Design review of a minibinder against an Activator of Hsp90 ATPase homologue

The target was an Activator of Hsp90 ATPase homologue 1/2-like C-terminal domain-containing protein from Alphaproteobacteria: MLARTEKMADDELVIERVFDAPVALVWRIWSDPEHLKRWFGPADFTCPVFELDFREGGTYRAMIHADKYGDSWFGGTFAQIRPNEKIVMSFAWEEGSGETHDTTITVTFAEKDGRTVQRFRQAPFPDVESRDSHYDGWSECLDKGLAYGERLAGEA

The starting design was a 63-residue minibinder: MKTYTEEELREMIARYEFLKNRVREIAAESKSERSSWGFNLLRQKVKNLPAKIAEARAALAAQ

The site on the target comprised strand residues Tyr69 to Ser72 and Trp93, a helical face from Glu129 to Gly137, and loops bearing Pro42, Phe45, Lys68 and Glu95 to Glu99. The binder met it mainly with its second helix, while its first helix and the connecting loop lay by the target's Lys68 and Tyr69. All structures and outcomes here were computed, and none was measured. Each step altered the template, meaning the best design up to that point.

Step 1. Valine was put in place of Lys45, a residue of the binder's second helix that hydrogen-bonded to the target's Ser72 and the backbone of Asp71. Compared with the template, this produced looser predicted binding. No reliable bound structure emerged. Valine's short hydrocarbon side chain cannot donate hydrogen bonds, which probably cost the binder its hold on the strand. The template kept lysine.

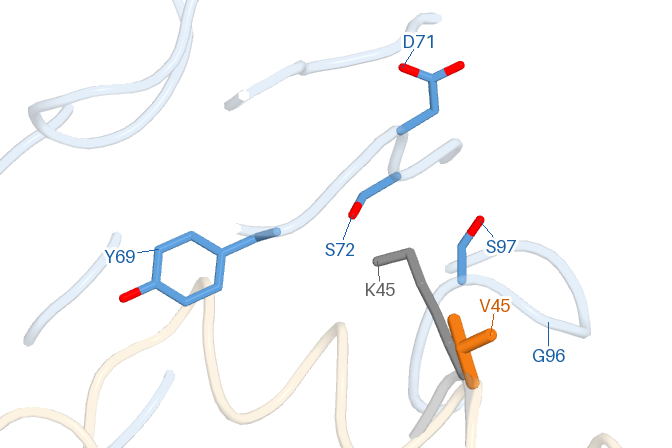
Valine in place of Lys45, overlaid on the earlier pose near the target's Asp71 and Ser72, with the old side chain gray, the new one orange and target residues blue. The close-ups each come from a single predicted structure, whose polar contacts are dashed; a bond that most other predictions lack is treated as absent in the text.

Step 2. Isoleucine was tried in place of the same Lys45, the partner of the target's Asp71 and Ser72. The predicted verdict was an impaired binder. Its placement was again uncertain, suggesting that a little more hydrocarbon could not replace the amine. The substitution was dropped.

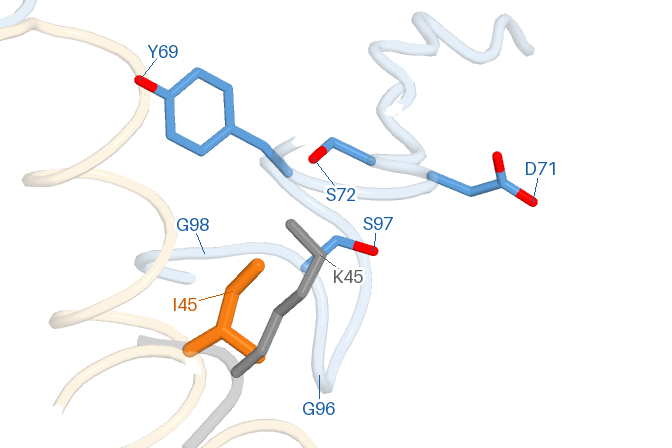
Isoleucine in place of Lys45, with the target's Tyr69, Asp71 and Ser72.

Step 3. The binder received aspartate in place of loop residue Glu33 and, on the second helix, tyrosine in place of Phe39, valine in place of Asn40 and glycine in place of Arg43. Glu33 had formed a salt bridge with the target's Lys68 and a hydrogen bond with Tyr69, and Asn40 had bonded to Ser133. Phe39 and Arg43 had only grazed Tyr69 and Glu129, respectively. This variant was modelled as the weaker binder and set aside. It had no dependable pose. Lost polar contacts or a helix loosened by glycine could have been responsible, but the effects were not separable.

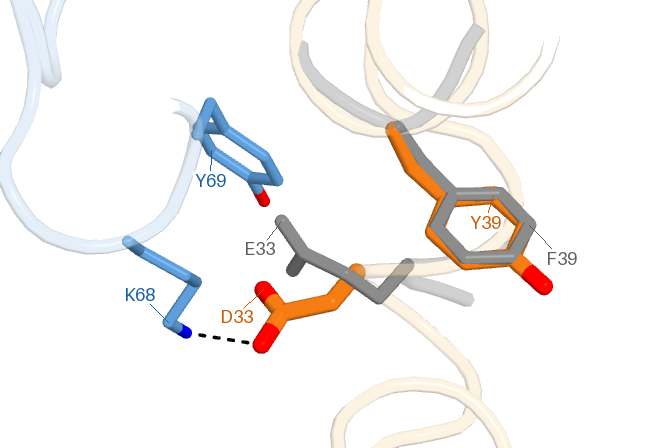
Aspartate in place of Glu33 and tyrosine in place of Phe39, with the target's Lys68 and Tyr69.

Step 4. Valine went in place of Gln44, which rested on the target's Gly98 from the second helix. The target was predicted to find this an essentially unchanged partner. Valine also lay on Gly98, although the binder's Arg22 lost its hydrogen bond to the Lys68 backbone. A modest side chain apparently sufficed here, even without an amide. The template stayed as it was.

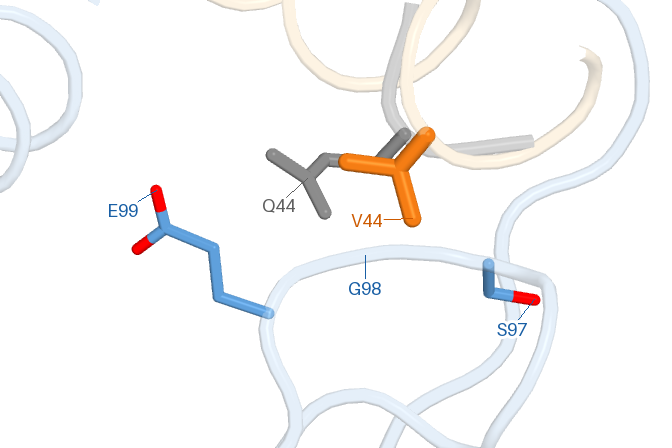
Valine in place of Gln44, with the target's Ser97, Gly98 and Glu99.

Step 5. Glutamine was put in place of Asn48, further along the second helix, where it lay against the target's Gly96. Predicted binding improved. Gln48 hydrogen-bonded to the backbones of Gly96 and Gly98, and the binder's Lys45 gained packing against Ser97. The extra methylene probably gave better reach to this loop, whose glycines leave the backbone accessible. This variant became the template.

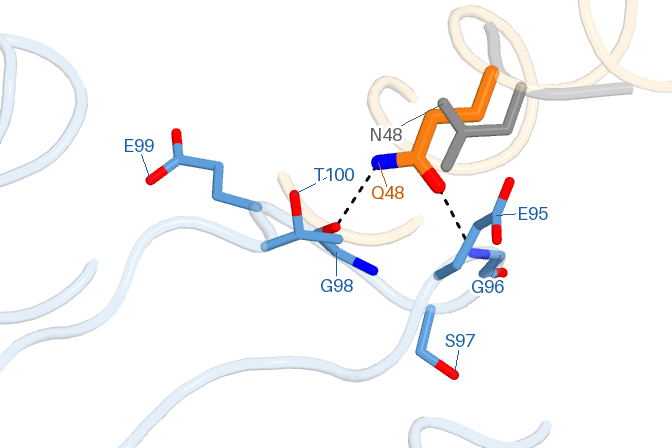
Glutamine in place of Asn48, with the target's loop from Glu95 to Thr100.

Step 6. Leucine was tried in place of Lys45, which now bonded to the target's Ser72 and lay against Ser97. The binder was predicted to be far looser than the template, and no trustworthy complex was obtained. Leucine suits helices better than valine or isoleucine, so the missing reach and amine seemed a likelier common cause than helix stability. Lysine remained.

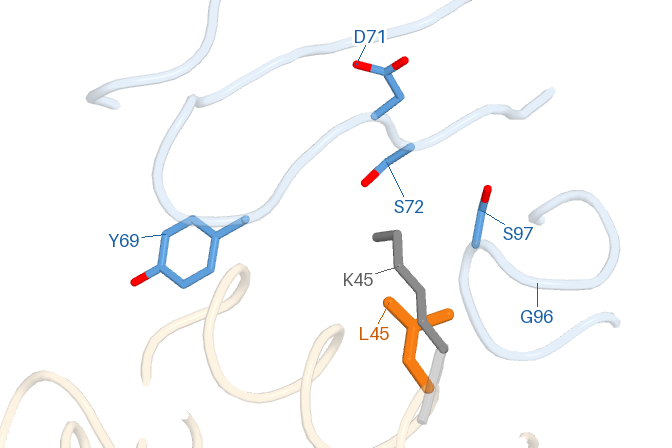
Leucine in place of Lys45, with the target's Asp71, Ser72 and Ser97.

Step 7. Tryptophan went in place of Leu41, which sat on the second helix against the target's Trp93. Relative to the template, it gave looser computed binding. The new ring touched Trp93, Gly98 and His134 and bonded to the Ser97 backbone, but the binder shifted. Its Trp37 stopped packing on Trp93, Ser133 and His134, instead meeting Phe45 and bonding to the Ser133 backbone, while its Arg15 reached the Gly96 backbone. The added bulk probably displaced a neighbour at a cost the new contacts did not repay. Leucine was retained.

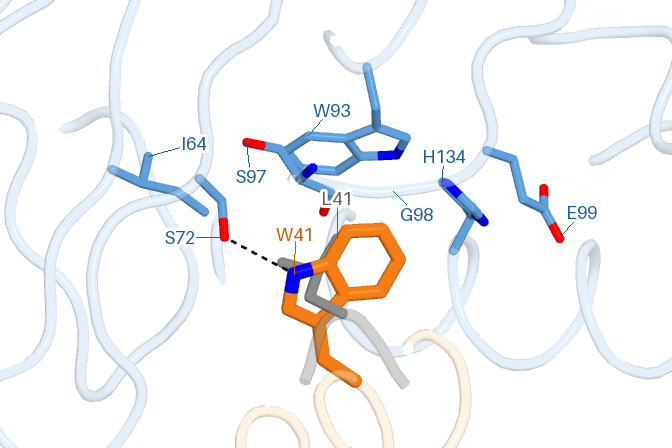
Tryptophan in place of Leu41, with the target's Trp93, Ser97, Gly98 and His134.

Step 8. Glutamine was put in place of Asn40, which lay against the target's Ser133 and hydrogen-bonded to it. The modelled verdict was an equivalent binder. Glutamine kept the packing without the hydrogen bond, implying that this bond contributed little. The template was unchanged.

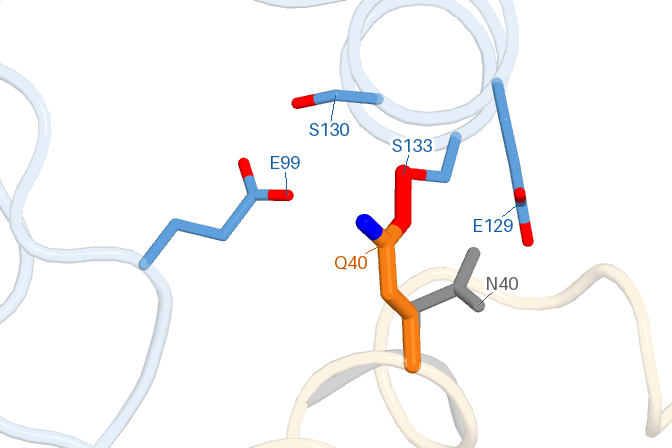
Glutamine in place of Asn40, with the target's Glu99, Glu129, Ser130 and Ser133.

Step 9. Phenylalanine was tried in place of Gln48, the partner of the target's Gly96 and Gly98 backbones. The variant was predicted to be neither stronger nor weaker than the template. The ring lay on Glu95 and Gly96, while the binder lost Trp37's packing on Ser133 and Arg43's salt bridge to Glu129. Covering the loop apparently served about as well as bonding to it. Glutamine stayed.

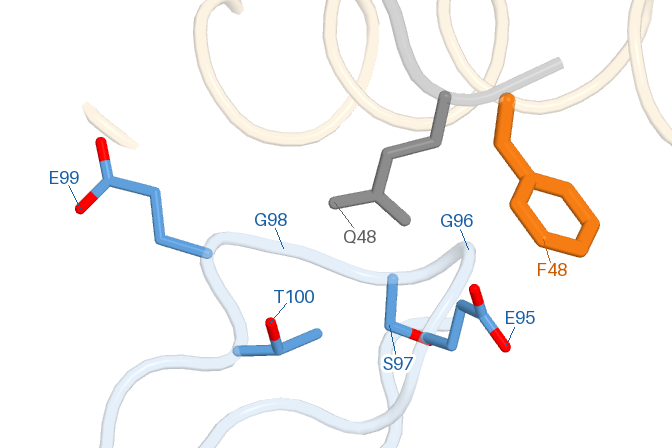
Phenylalanine in place of Gln48, with the target's Glu95, Gly96 and Gly98.

Step 10. The binder received tryptophan in place of Ile26 on the first helix, with tyrosine in place of Leu41, tryptophan in place of Leu42 and serine in place of Lys45 on the second. On the target, Ile26 had touched Lys68 and Tyr69, Leu41 Trp93, Leu42 Tyr69, and Lys45 Ser72 and Ser97. The target was expected to find this a far looser partner. The binder could not be placed with confidence. Crowding by large rings and the loss of lysine were both plausible causes, and none of the substitutions was kept.

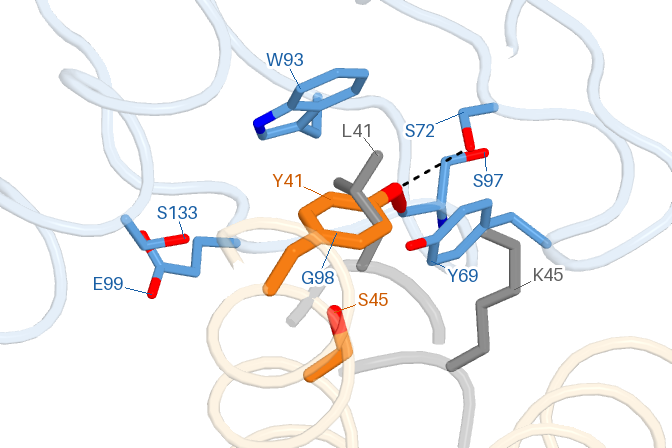
Tyrosine in place of Leu41 and serine in place of Lys45, with the target's Ser72, Trp93 and Ser97.

Step 11. Leucine went in place of Trp37, which lay early in the second helix against the target's Pro42, Trp93, Ser133, His134, Gly137 and Trp138. Predicted binding improved greatly. Leucine kept contact with Trp93, Ser133, His134 and Gly137, and the binder's Asn40 switched its hydrogen bond from Ser133 to Glu99. The shorter contact list did not itself explain the gain. Possibly leucine filled the hollow adequately while letting the helix seat better than the rigid indole had. This became the template.

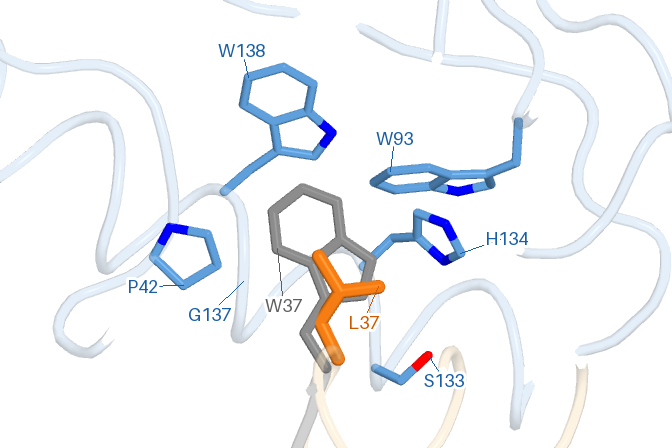
Leucine in place of Trp37, with the target's Pro42, Trp93, Ser133, His134, Gly137 and Trp138.

Step 12. The substitutions were tyrosine in place of Ile26, glutamine in place of Glu33, phenylalanine in place of Gly38 and alanine in place of Arg43. Ile26 and Glu33 had engaged the target's Lys68 and Tyr69, Gly38 on the second helix had brushed Phe45 and Tyr69, and Arg43 had paired with Glu129. The variant was predicted to be much looser than the template and was discarded. No convincing pose was found. Removing salt bridges or putting a ring where glycine had sat could each have contributed.

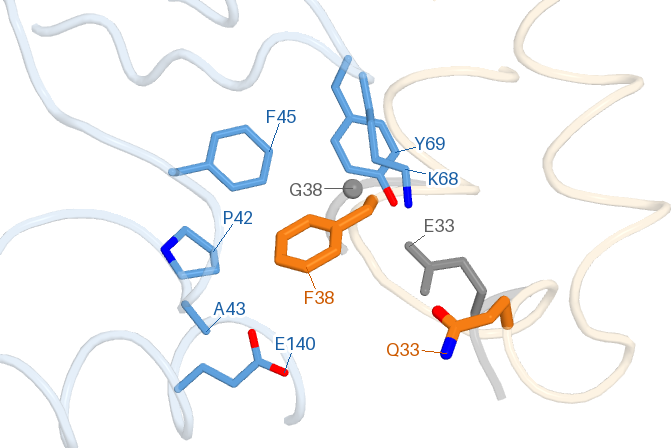
Phenylalanine in place of Gly38 and glutamine in place of Glu33, with the target's Phe45, Lys68 and Tyr69.

Step 13. The first helix took alanine in place of Arg22 and leucine in place of Ile26, and the second took glutamate in place of Leu41 and aspartate in place of Gln44. Arg22 had bonded to the target's Lys68 backbone, Ile26 had met Lys68 and Tyr69, Leu41 Trp93, and Gln44 Gly98 and Glu99. Together these produced far looser predicted binding, with no reliable pose. New acids beside hydrophobic Trp93 and acidic Glu99 were likely liabilities, though neither was tested alone. The template stood.

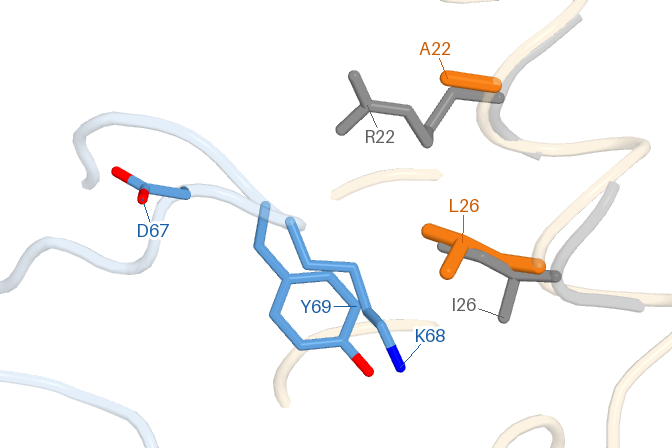
Leucine in place of Ile26 and alanine in place of Arg22, overlaid on the earlier pose with the target's Asp67, Lys68 and Tyr69.

Step 14. The binder received asparagine in place of Arg22, aspartate in place of Glu33, valine in place of Leu37 and threonine in place of Gln48. These positions had held the target's Lys68 backbone, Lys68 and Tyr69, the hollow by Trp93, and the Gly96 and Gly98 backbones, respectively. The computed verdict was a severely impaired binder. Asn22 kept the backbone bond, but Asp33 and Thr48 scarcely reached the target, and Val37 packed only on Pro42 and Gly137. The binder's Asn40 lost Glu99, and its Lys45 left Ser97 for the Tyr69 backbone, while Leu19 gained Tyr69 and Gly70. The shortened side chains seemed collectively to lack reach, and none was carried forward.

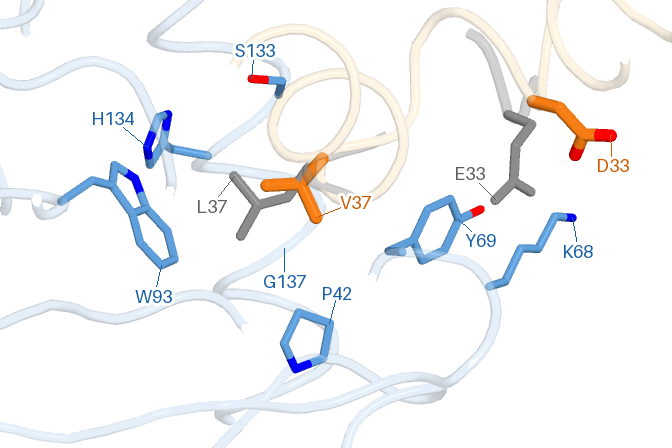
Valine in place of Leu37 and aspartate in place of Glu33, with the target's Pro42, Lys68, Trp93 and Gly137.

Step 15. The substitutions were methionine in place of Arg22, leucine in place of loop residue Glu29, histidine in place of Asn40 and lysine in place of Arg43. Arg22 had bonded to the target's Lys68 backbone, Glu29 had no persistent contact, Asn40 had bonded to Glu99, and Arg43 had paired with Glu129. This variant was predicted to be the stronger binder. His40 hydrogen-bonded to Glu99 and Glu129 and packed on Glu99, Ser130 and Ser133. Lys43 preserved the salt bridge, while Met22 and Leu29 only grazed Lys68. The binder's Glu33 traded its side-chain bonds for a backbone bond to Lys68, Ser35 packed on Tyr69 and bonded to it through its backbone, and Lys45 lost a bond to the Ser97 backbone. Histidine bridging the acids was an attractive explanation, but it was not isolated. The whole set entered the template.

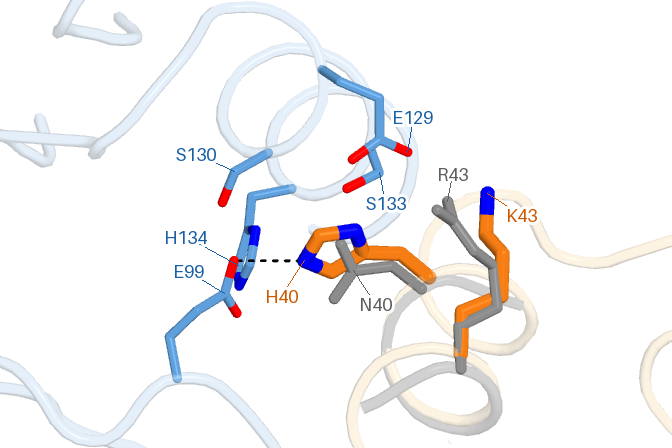
Histidine in place of Asn40 and lysine in place of Arg43, with the target's Glu99, Glu129, Ser130 and Ser133.

Step 16. The binder received isoleucine in place of Met22, leucine in place of Ile26, lysine in place of loop residue Arg34 and tyrosine in place of Leu41. Met22 and Arg34 had lightly touched the target's Lys68 and Tyr69, respectively, Ile26 had packed on both, and Leu41 on Trp93. The target was predicted to find this a much looser partner. The pose was unresolved. Bulk at position 41 was a suspect, as in step 7, but the other substitutions could not be cleared. The template was kept.

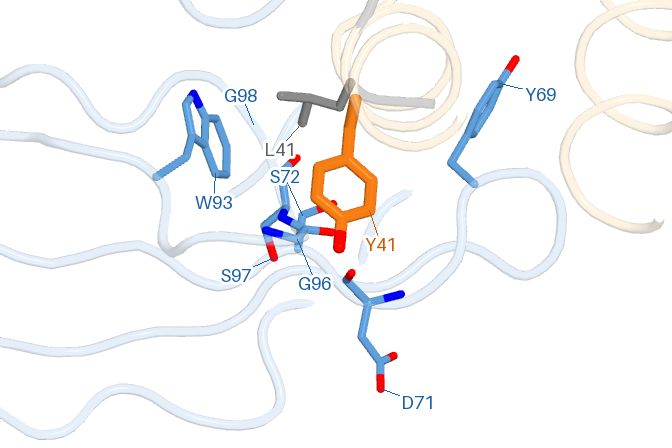
Tyrosine in place of Leu41, overlaid on the earlier pose with the target's Ser72, Trp93 and Gly98.

Step 17. Tyrosine went in place of Gln44, which lay against the target's Gly98 and Glu99. Predicted binding worsened sharply. Tyrosine touched the same residues, but across the site the binder's Ile26 left Tyr69, and Glu33 and Ser35 lost their backbone bonds, with Glu33 reverting to its side-chain contacts. Since valine had been tolerated earlier, the large ring may have pushed the binder out of its best seating. Glutamine remained.

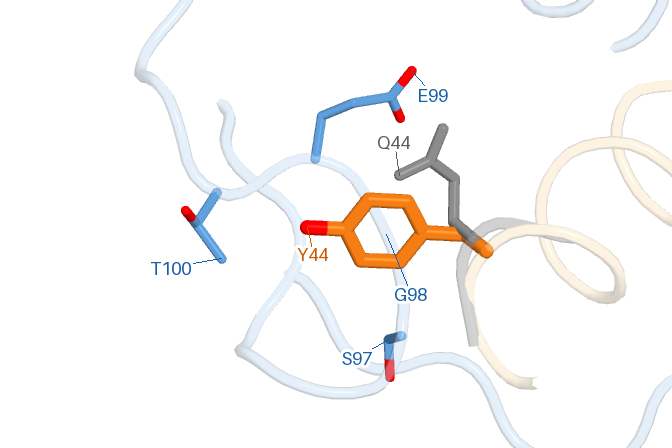
Tyrosine in place of Gln44, with the target's Ser97, Gly98 and Glu99.

The best design overall came from step 15 and carried Met22, Leu29, Leu37, His40, Lys43 and Gln48 as its changes from the start. Its interface was modelled with confidence, and its predicted binding was far better than the starting design's: MKTYTEEELREMIARYEFLKNMVREIAALSKSERSSLGFHLLKQKVKQLPAKIAEARAALAAQ

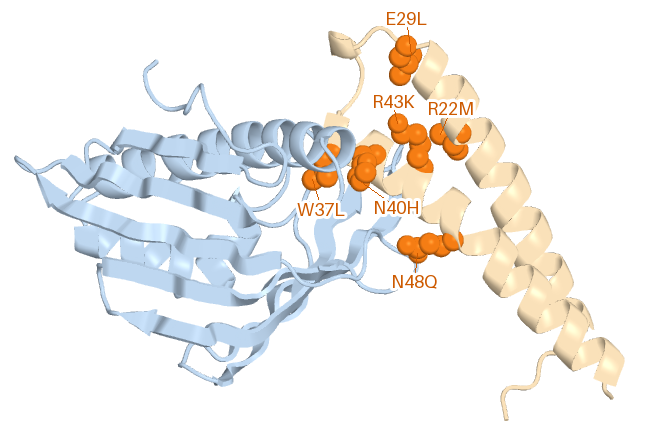
The whole final complex, with the target pale blue, the binder pale orange and side chains differing from the start as orange spheres.

The predictions favored a binder whose second helix carried the interface with medium-sized hydrophobic residues at its centre. Leu37 suited the hollow by the target's Trp93 and His134, Leu41 lay on Trp93, and Leu42 and the first helix's Ile26 covered Tyr69. Around this core they favored lysine at binder position 45, reaching the target's Ser72 and nearby backbone, and a side chain at 48 long enough to engage the Gly96 loop, either glutamine or phenylalanine. His40 and a positive charge at 43 complemented the target's Glu99 and Glu129, and the binder's loop backbone held Lys68 and Tyr69, though these features were not tested singly. The predictions argued against aliphatic replacements for Lys45, against large rings at 37, 41 and 44, and, less certainly, against acids at 41 and 44 or shortening several contact residues at once.